Reading a minibinder's interface with a nuclear transport factor 2 family protein

The target is a nuclear transport factor 2 family protein from Actinomycetes, possibly one domain of it. Its binding site spans strands, helices and loops, with hydrophobic side chains among charged ones. The binder has 64 residues.

Target sequence: MYDELELKAVALEYTRCINAGDLDGLLALFAENVRFEDPVGSRPIHGKAAVRERLADAVRGRVHETPGQIVAAHDGRHIAIPVTILIDDPEDPGGRRMKINIVSVCRFDRTRRIDDVRAFWGRTDVSFVETSTPEPAKETS

Starting binder: MDAFLSALVFFFIPNIKLRKKFFKKFRKYKKEKGLTDEEAFDELGLKDYPPTEEELEEIFEKKE

Computed backbone of the complex, before any changes:
């Protein structure tokens, strides 16, 4: 089995980058031909350019991702990442936030770049949450 | 709009310009047809597959 800790570290670096808005760091983690299906059952997007647009938009929506326990497959190619995301309601940016409970399954190519993402979530996994903490960040420059 | 439908819009239409255009035309379509958010999503086929940019333009041009 290839080093599971290295694959888990890629997931943690993804989390650090998305929470920091580091799009260049994020895109370095993906294969050029990445397939990104989010949610599973929707039409996937293909290639780094499309993924960059998606992630840039998430950053604009003030996404915050909190990973749970990352699990590695024995095949040395897959990890499963439970994650809770907070992101602005696109109908009312700056207002209430959407909270989405997701499990993402990521596949790695031979160079340890992510070449497939399948994000599992459905209607029962989404809720609105109150903005009990964001106000101080806006007022403190 | 309920949280799931809002999440679908965000994830299905990952371009901010297209999302603004979507919300503007979607609200107009709902009013003209007297539909709920969910009924309008169903009629436009938006729950099952994310539309391409071209498909979005075609949907709302024909509904205008």
């Amino acid at each position: 089995m290839y080093d599971e800790l290295e694959l888990k570290a890629v997931a943690l670096e993804y989390t650090r980058c998305i929470n920091a808005g580091d799009l260049d760091g994020l895109l370095a983690l993906f294969a050029e031909n990445v397939r990104f299906e989010d949610p599973v059952g929707s039409r996937p997007i293909h290639g780094k350019a499309a993924v960059r647009e998606r992630l840039a938009d998430a950053v604009r929506g003030r996404v915050h991702e909190t990973p749970g326990q990352i699990v590695a497959a024995h095949d040395g190619r897959h990890i499963a990442i439970p994650v809770t995301i907070l992101i602005d309601d696109p109908e009312d940016p700056g207002g209430r936030r959407m909270k989405i409970n997701i499990v993402s399954v990521c596949r790695f190519d031979r160079t340890r770049r992510i070449d497939d993402v399948r994000a599992f979530w459905g209607r029962t996994d989404v809720s609105f949450v109150e903005t009990s903490t964001p106000e101080p960040a806006k007022e403190t420059s | 709009m309920d949280a799931f439908l809002s999440a679908l819009v965000f994830f299905f239409i990952p371009n901010i310009k297209l999302r603004k255009k979507f919300f503007k035309k979607f609200r107009k379509y709902k009013k003209e047809k007297g539909l709920t958010d969910e009924e309008a999503f169903d009629e436009l086929g938006l729950k099952d597959y994310p539309p391409t940019e071209e498909e979005l333009e075609e949907i709302f041009e024909k509904k205008e």

The binder's first helix lies against the target's Ile87, Met98, Ile100 and Trp121, while its later helices form salt bridges nearby. Structures and binding changes here all come from computer prediction, not measurement. Each variant swaps binder residues in the reference, the best design so far.

1. Binder Asn15 grazes target Asp57, Tyr49 skims the target's Gly41–Arg43 loop, and Pro50 rests on that loop, its backbone hydrogen-bonded to Arg43. Would asparagine 15 to glycine, tyrosine 49 to arginine and proline 50 to glutamine hurt the binder's grip?

Prediction: No, they improve it, and this becomes the reference. Gly15 makes a backbone hydrogen bond to target Asp57, Gln50 hydrogen-bonds to target Arg54, and Arg49 has no lasting contact. Binder Val9 and Phe10 gain packing on target Pro90 and Gly61, respectively. The new polar links may help, though no swap is isolated.

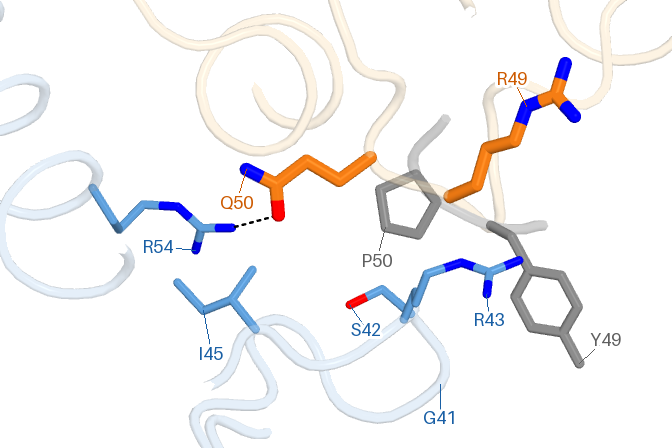
Proline 50 to glutamine and tyrosine 49 to arginine near target Ser42, Arg43 and Arg54, with old side chains gray, new ones orange and target residues blue. Only one of the repeated predictions is pictured each time, with dashes for its possible hydrogen bonds; the text counts only contacts that most of the models share.

2. Binder Phe4 lies against target Trp121, Gly122 and Arg123, while Pro14 brushes target Asp57. Can a variant with phenylalanine 4 to glutamine and proline 14 to histidine out-bind the reference?

Prediction: No, it falls far short, with no reliable placement on the target. Losing either the aromatic packing or proline's backbone constraint could be responsible.

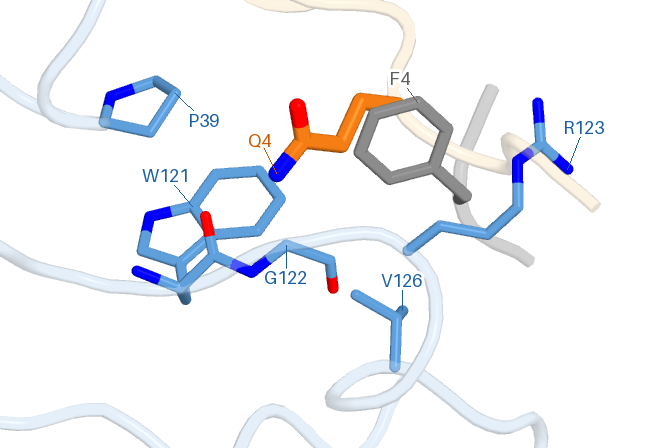
Phenylalanine 4 to glutamine, overlaid on the reference pose near target Trp121 and Arg123.

3. Binder Lys47 sits near the like charge of target Arg123, and Gln50 hydrogen-bonds to target Arg54. Would lysine 47 to arginine with glutamine 50 to methionine bind weaker or stronger?

Prediction: Weaker, most likely. Arg47 keeps the charge conflict. Met50 makes a backbone hydrogen bond to target Arg43, which binder Arg49 now leans on, but the Arg54 bond is gone, a plausible cost of a nonpolar side chain.

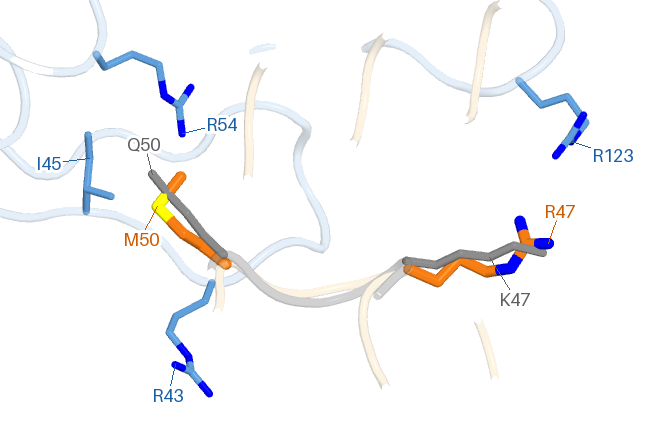
Glutamine 50 to methionine and lysine 47 to arginine near target Arg43, Arg54 and Arg123.

4. Binder Met1 grazes target Glu91, Arg96 and Phe128. Phe11 packs against target Arg54, Ile100 and Trp121, with a backbone hydrogen bond to Arg54. After methionine 1 to phenylalanine and phenylalanine 11 to alanine, does the binder attach better?

Prediction: No, it attaches far less well. Phe1 makes backbone hydrogen bonds to target Glu91 and Arg96, but Ala11 hardly reaches its neighbours, and binder Ala7 and Phe10 lose some packing. Removing the ring probably leaves a hydrophobic hollow unfilled.

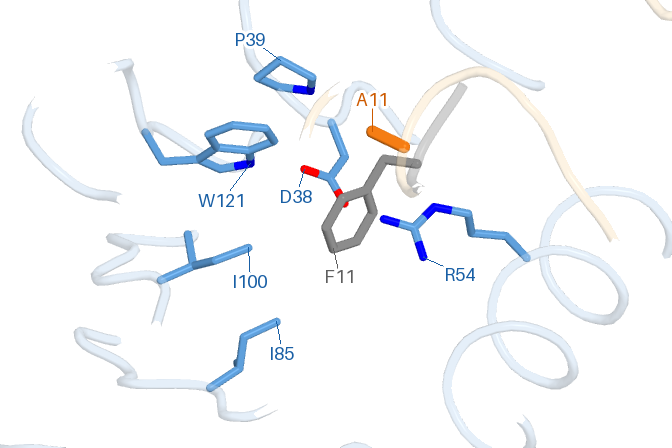
Phenylalanine 11 to alanine amid target Arg54, Ile100 and Trp121.

5. Binder Asp2 forms a salt bridge with target Arg123, which Phe4 also contacts along with Trp121 and Gly122. Should aspartate 2 to alanine with phenylalanine 4 to tyrosine be avoided?

Prediction: Yes, binding drops sharply and the pose is uncertain. Alanine cannot pair with arginine, and tyrosine's hydroxyl may fit poorly; either could explain it.

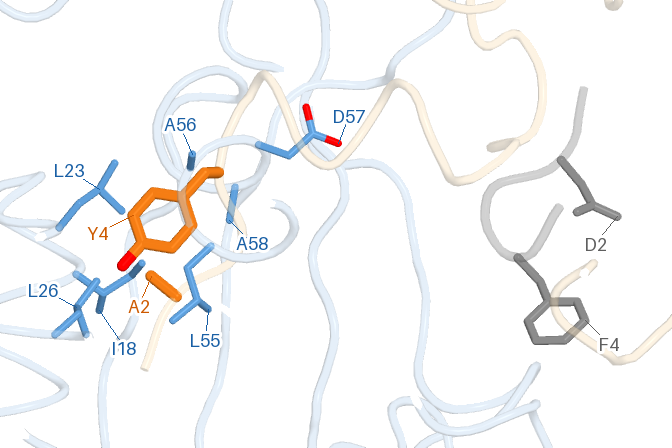
Phenylalanine 4 to tyrosine and aspartate 2 to alanine, overlaid on the reference pose, with target Leu55, Ala56 and Asp57 drawn.

6. Binder Phe4 covers target Trp121–Arg123, Leu5 grazes Arg123, and Gln50 bonds to target Arg54. Would phenylalanine 4 to glutamine, leucine 5 to glutamate and glutamine 50 to tyrosine be worth keeping?

Prediction: No, binding declines steeply, leaving no trustworthy pose. Replacing Phe4 again accompanies a large loss, which suggests its ring matters, although other swaps always come with it.

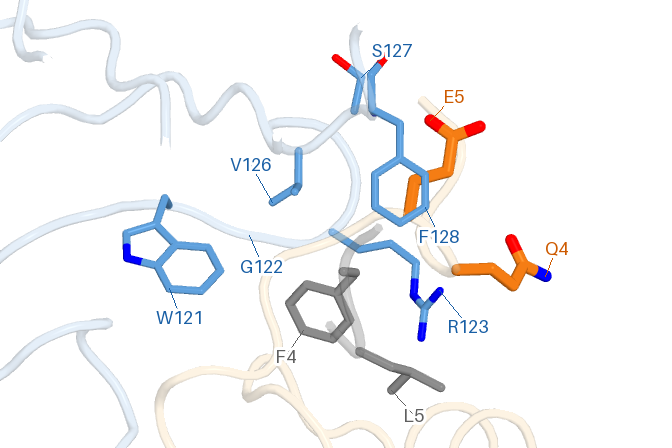
Phenylalanine 4 to glutamine and leucine 5 to glutamate, overlaid on the reference pose near target Trp121, Arg123 and Val126.

7. Binder Phe10 nestles among target Asp57, Ala58, Gly61, Ile87, Pro90 and Met98, while Asp48 skims the target's Gly41–Arg43 loop. Would phenylalanine 10 to methionine and aspartate 48 to tyrosine hurt the grip?

Prediction: Yes, they weaken it greatly, and the binder finds no convincing position. Flexible methionine may be a poor substitute for a flat ring so widely engaged, though Tyr48 could contribute.

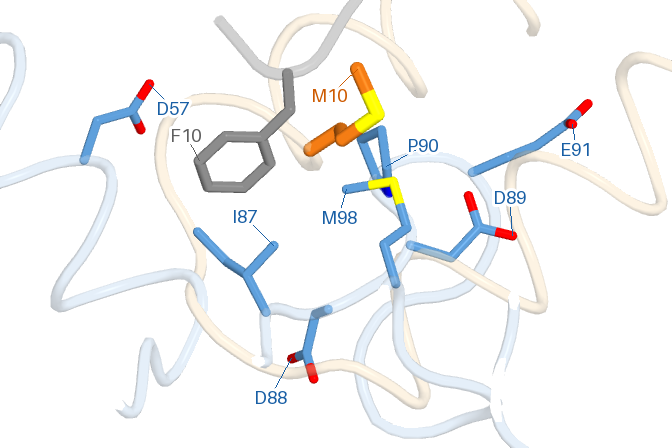
Phenylalanine 10 to methionine, overlaid on the reference pose near target Asp57, Ile87, Pro90 and Met98.

8. Binder Leu8 lightly touches target Trp121, and Pro14 lightly touches target Asp57. Can leucine 8 to glutamine with proline 14 to glutamate out-bind the reference?

Prediction: No, it falls well short, without a dependable pose. Such faint contacts do not explain the loss; these residues may support the binder's own shape.

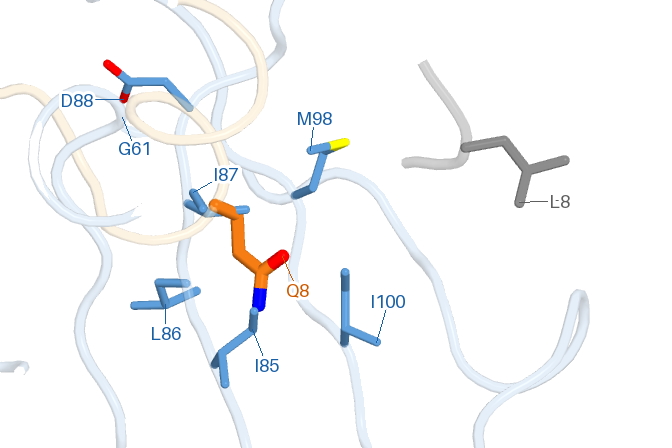
Leucine 8 to glutamine, overlaid on the reference pose, with target Ile85, Ile87 and Ile100 drawn.

9. Binder Arg27, in the second helix, forms a salt bridge with target Glu91, while loop residue Pro51 has no regular partner. Would arginine 27 to lysine with proline 51 to arginine bind weaker or stronger?

Prediction: Much stronger, most likely, and this becomes the reference. Neither new side chain holds a steady contact. However, binder Asp48 gains a backbone-to-backbone hydrogen bond with target Arg43, and binder Arg49 packs against that arginine. Removing the proline may let the loop settle, but the swaps are not separated.

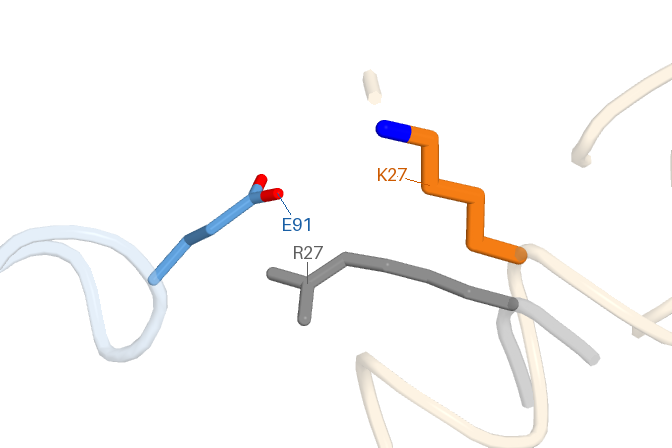
Arginine 27 to lysine near target Glu91.

10. Binder Arg19 pairs with target Asp57, and Phe23 rests on target Pro90 and Glu91. After arginine 19 to glutamate and phenylalanine 23 to asparagine, does the binder attach better?

Prediction: No, it attaches far less well, with no clear pose. Glutamate would face another negative charge, and asparagine offers little surface to the proline, so both swaps plausibly hurt.

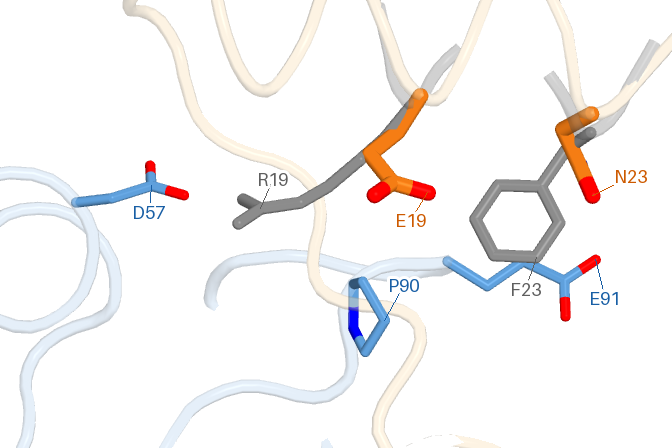
Arginine 19 to glutamate and phenylalanine 23 to asparagine, overlaid on the reference pose near target Asp57, Pro90 and Glu91.

11. Binder Ala7 tucks against target Met98 and Trp121, and Pro14 brushes target Asp57. Should alanine 7 to glycine with proline 14 to leucine be avoided?

Prediction: Yes, binding drops heavily and the placement is unreliable. Glycine removes a packing methyl group and tends to loosen helices. Replacing Pro14, a recurring feature of large losses, may also be the cause.

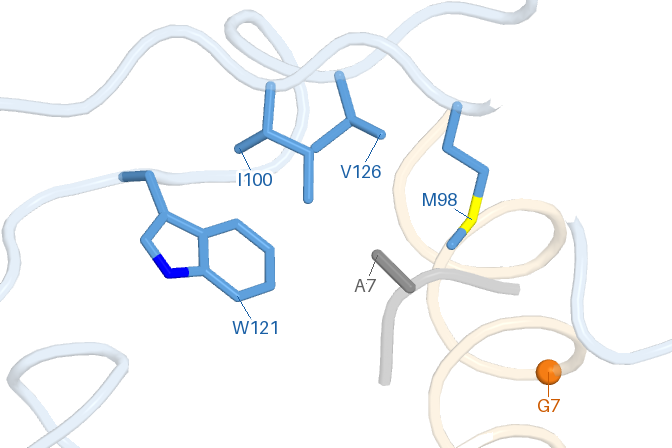
Alanine 7 to glycine, overlaid on the reference pose near target Met98 and Trp121.

12. Binder Asp2 pairs with target Arg123, and Phe12 lies on target Pro39 and Ser42. Would aspartate 2 to asparagine with phenylalanine 12 to leucine be worth keeping?

Prediction: No, binding declines. Neutral Asn2 loses the salt bridge and Leu12 only grazes its partners. Both losses likely count, despite new packing between binder Phe11 and target Asp38.

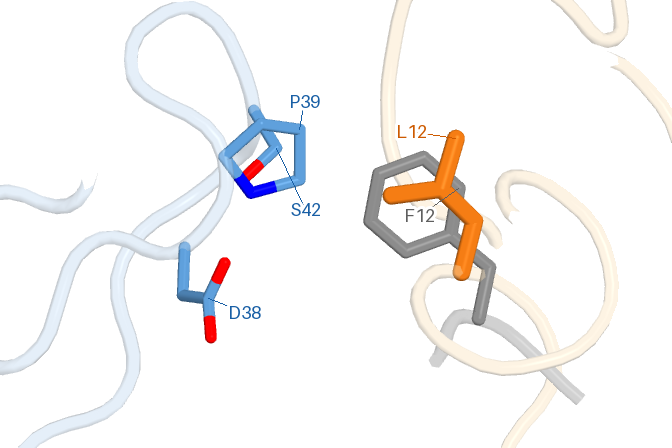
Phenylalanine 12 to leucine beside target Asp38, Pro39 and Ser42.

13. Binder Leu5 just reaches target Arg123, while Phe12 covers target Pro39 and Ser42. Would leucine 5 to asparagine and phenylalanine 12 to tyrosine hurt the grip?

Prediction: Yes, they weaken it greatly. Both new residues keep the old contacts, so those offer no explanation. Asparagine's poor fit in helices is one possibility.

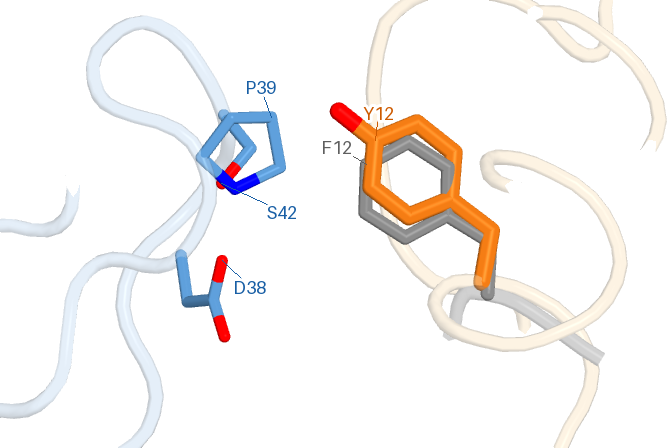
Phenylalanine 12 to tyrosine beside target Asp38, Pro39 and Ser42.

14. Binder Ala7 fits against target Met98 and Trp121, and Arg49 leans on target Arg43 despite their like charges. Can alanine 7 to tryptophan with arginine 49 to methionine out-bind the reference?

Prediction: No, it falls far short. Trp7 extends to target Ile87, Lys99, Ile100 and Val126, and Met49 moves to target Pro39 and Ser42. Yet binder Phe10 loses target Asp57 and Phe11 loses target Ile100, suggesting that the bulky ring displaces its neighbours.

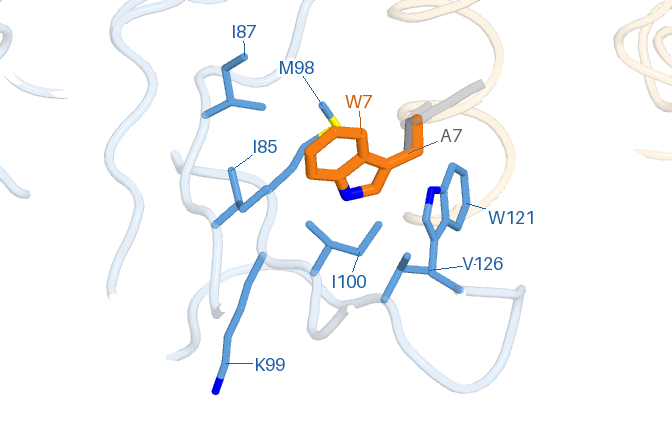
Alanine 7 to tryptophan among target Ile87, Met98, Ile100 and Trp121.

15. Binder Asp2 and Lys47 face target Arg123, one attracted and one repelled, while Gln50 bonds to target Arg54. Would aspartate 2 to leucine, lysine 47 to tryptophan and glutamine 50 to glycine bind weaker or stronger?

Prediction: Much weaker, most likely. Trp47 removes the repulsion and packs against target Pro39 and Gly41. But the salt bridge and Arg54 bond vanish, as do the backbone hydrogen bonds from binder Gly15 and Asp48, probably outweighing that relief.

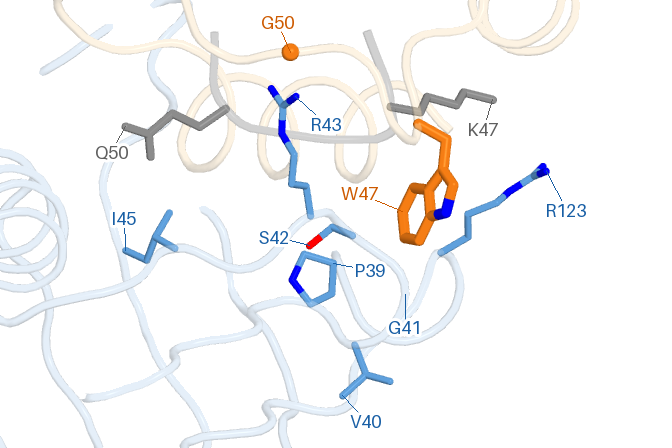
Lysine 47 to tryptophan and glutamine 50 to glycine near target Pro39, Gly41, Arg43 and Arg123.

16. Binder Met1 brushes target Arg96 and Phe128, and Leu5 brushes target Arg123. After methionine 1 to alanine and leucine 5 to glycine, does the binder attach better?

Prediction: No, it attaches far less well and has no settled pose. Little direct contact is at stake, so glycine may instead destabilize the first helix.

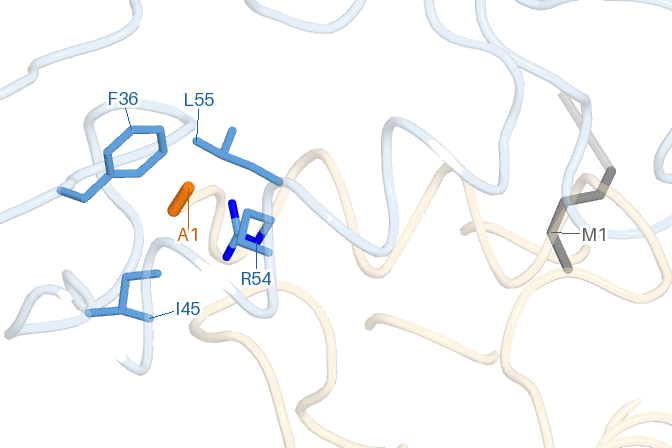
Methionine 1 to alanine, overlaid on the reference pose, with target Phe36, Ile45 and Arg54 drawn.

17. Binder Asp2 pairs with target Arg123, and Val9 sits against target Pro90. Should aspartate 2 to phenylalanine with valine 9 to methionine be avoided?

Prediction: Yes, binding drops steeply and the pose is doubtful. Every replacement of Asp2 removes its charge and accompanies a loss, implicating the salt bridge, though Met9 might also crowd the proline.

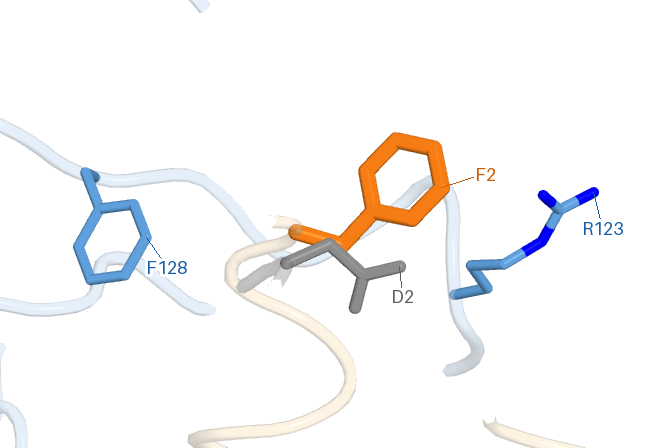
Aspartate 2 to phenylalanine near target Arg123 and Phe128.

18. Binder Ser6 touches target Phe128, and Phe11 packs against target Arg54, Ile100 and Trp121. Would serine 6 to lysine with phenylalanine 11 to tryptophan be worth keeping?

Prediction: Yes, binding improves, and this becomes the reference. Lys6 forms salt bridges with target Asp89 and Glu91 and packs against Pro90 and Phe128, despite nearby Arg96. Trp11 keeps target Ile100 and Trp121, reaches Ile85 and Ile87, and hydrogen-bonds to Asp38, although binder Phe10 loses target Met98. Charge pairing and a fuller pocket may both contribute.

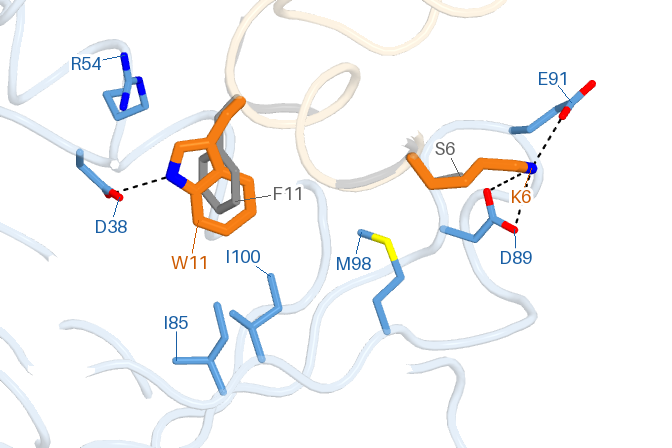
Phenylalanine 11 to tryptophan and serine 6 to lysine near target Asp38, Ile85, Asp89, Glu91 and Ile100.

The best design combines the swaps of variants 1, 9 and 18. It is predicted to bind far better than the start, with a confidently modelled interface in which binder Lys27 also pairs with target Glu91.

Final binder: MDAFLKALVFWFIPGIKLRKKFFKKFKKYKKEKGLTDEEAFDELGLKDRQRTEEELEEIFEKKE

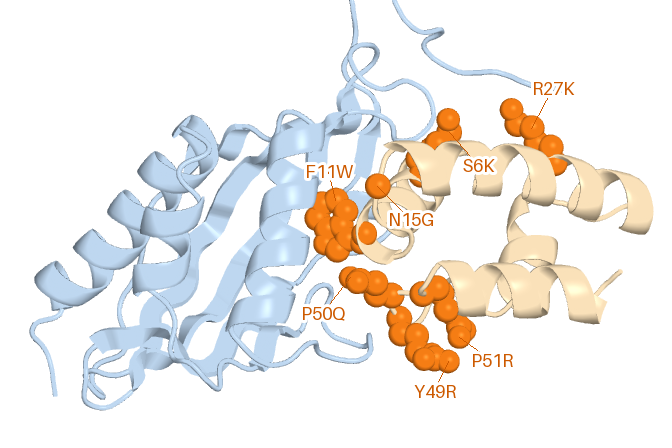
The final complex, with the target pale blue, the binder pale orange and side chains differing from the start as orange spheres.

What does this target want? Because the swaps come in groups, each preference is an inference. The predictions favor an aromatic first helix on the binder: phenylalanine at 4, 10 and 12, tryptophan at 11 to fill the target's pocket and bond to its Asp38, and small alanine at 7. Binder Phe23 adds cover over target Pro90.

Around that core they favor complementary charges: binder Asp2 and Glu38 for target Arg123, binder Arg19 for target Asp57, and lysines at 6 and 27 for the target's acidic Asp89–Glu91 loop. In the binder's loops they favor Gly15 and Gln50 for hydrogen bonds, and Arg49 and Arg51 in the stretch that meets target Arg43.

They disfavor shrinking the aromatic residues, putting glycine or tryptophan at 7, and removing the charge at 2 or reversing it at 19. Binder Leu5, Leu8 and Pro14 also seem best left alone, however lightly they touch the target.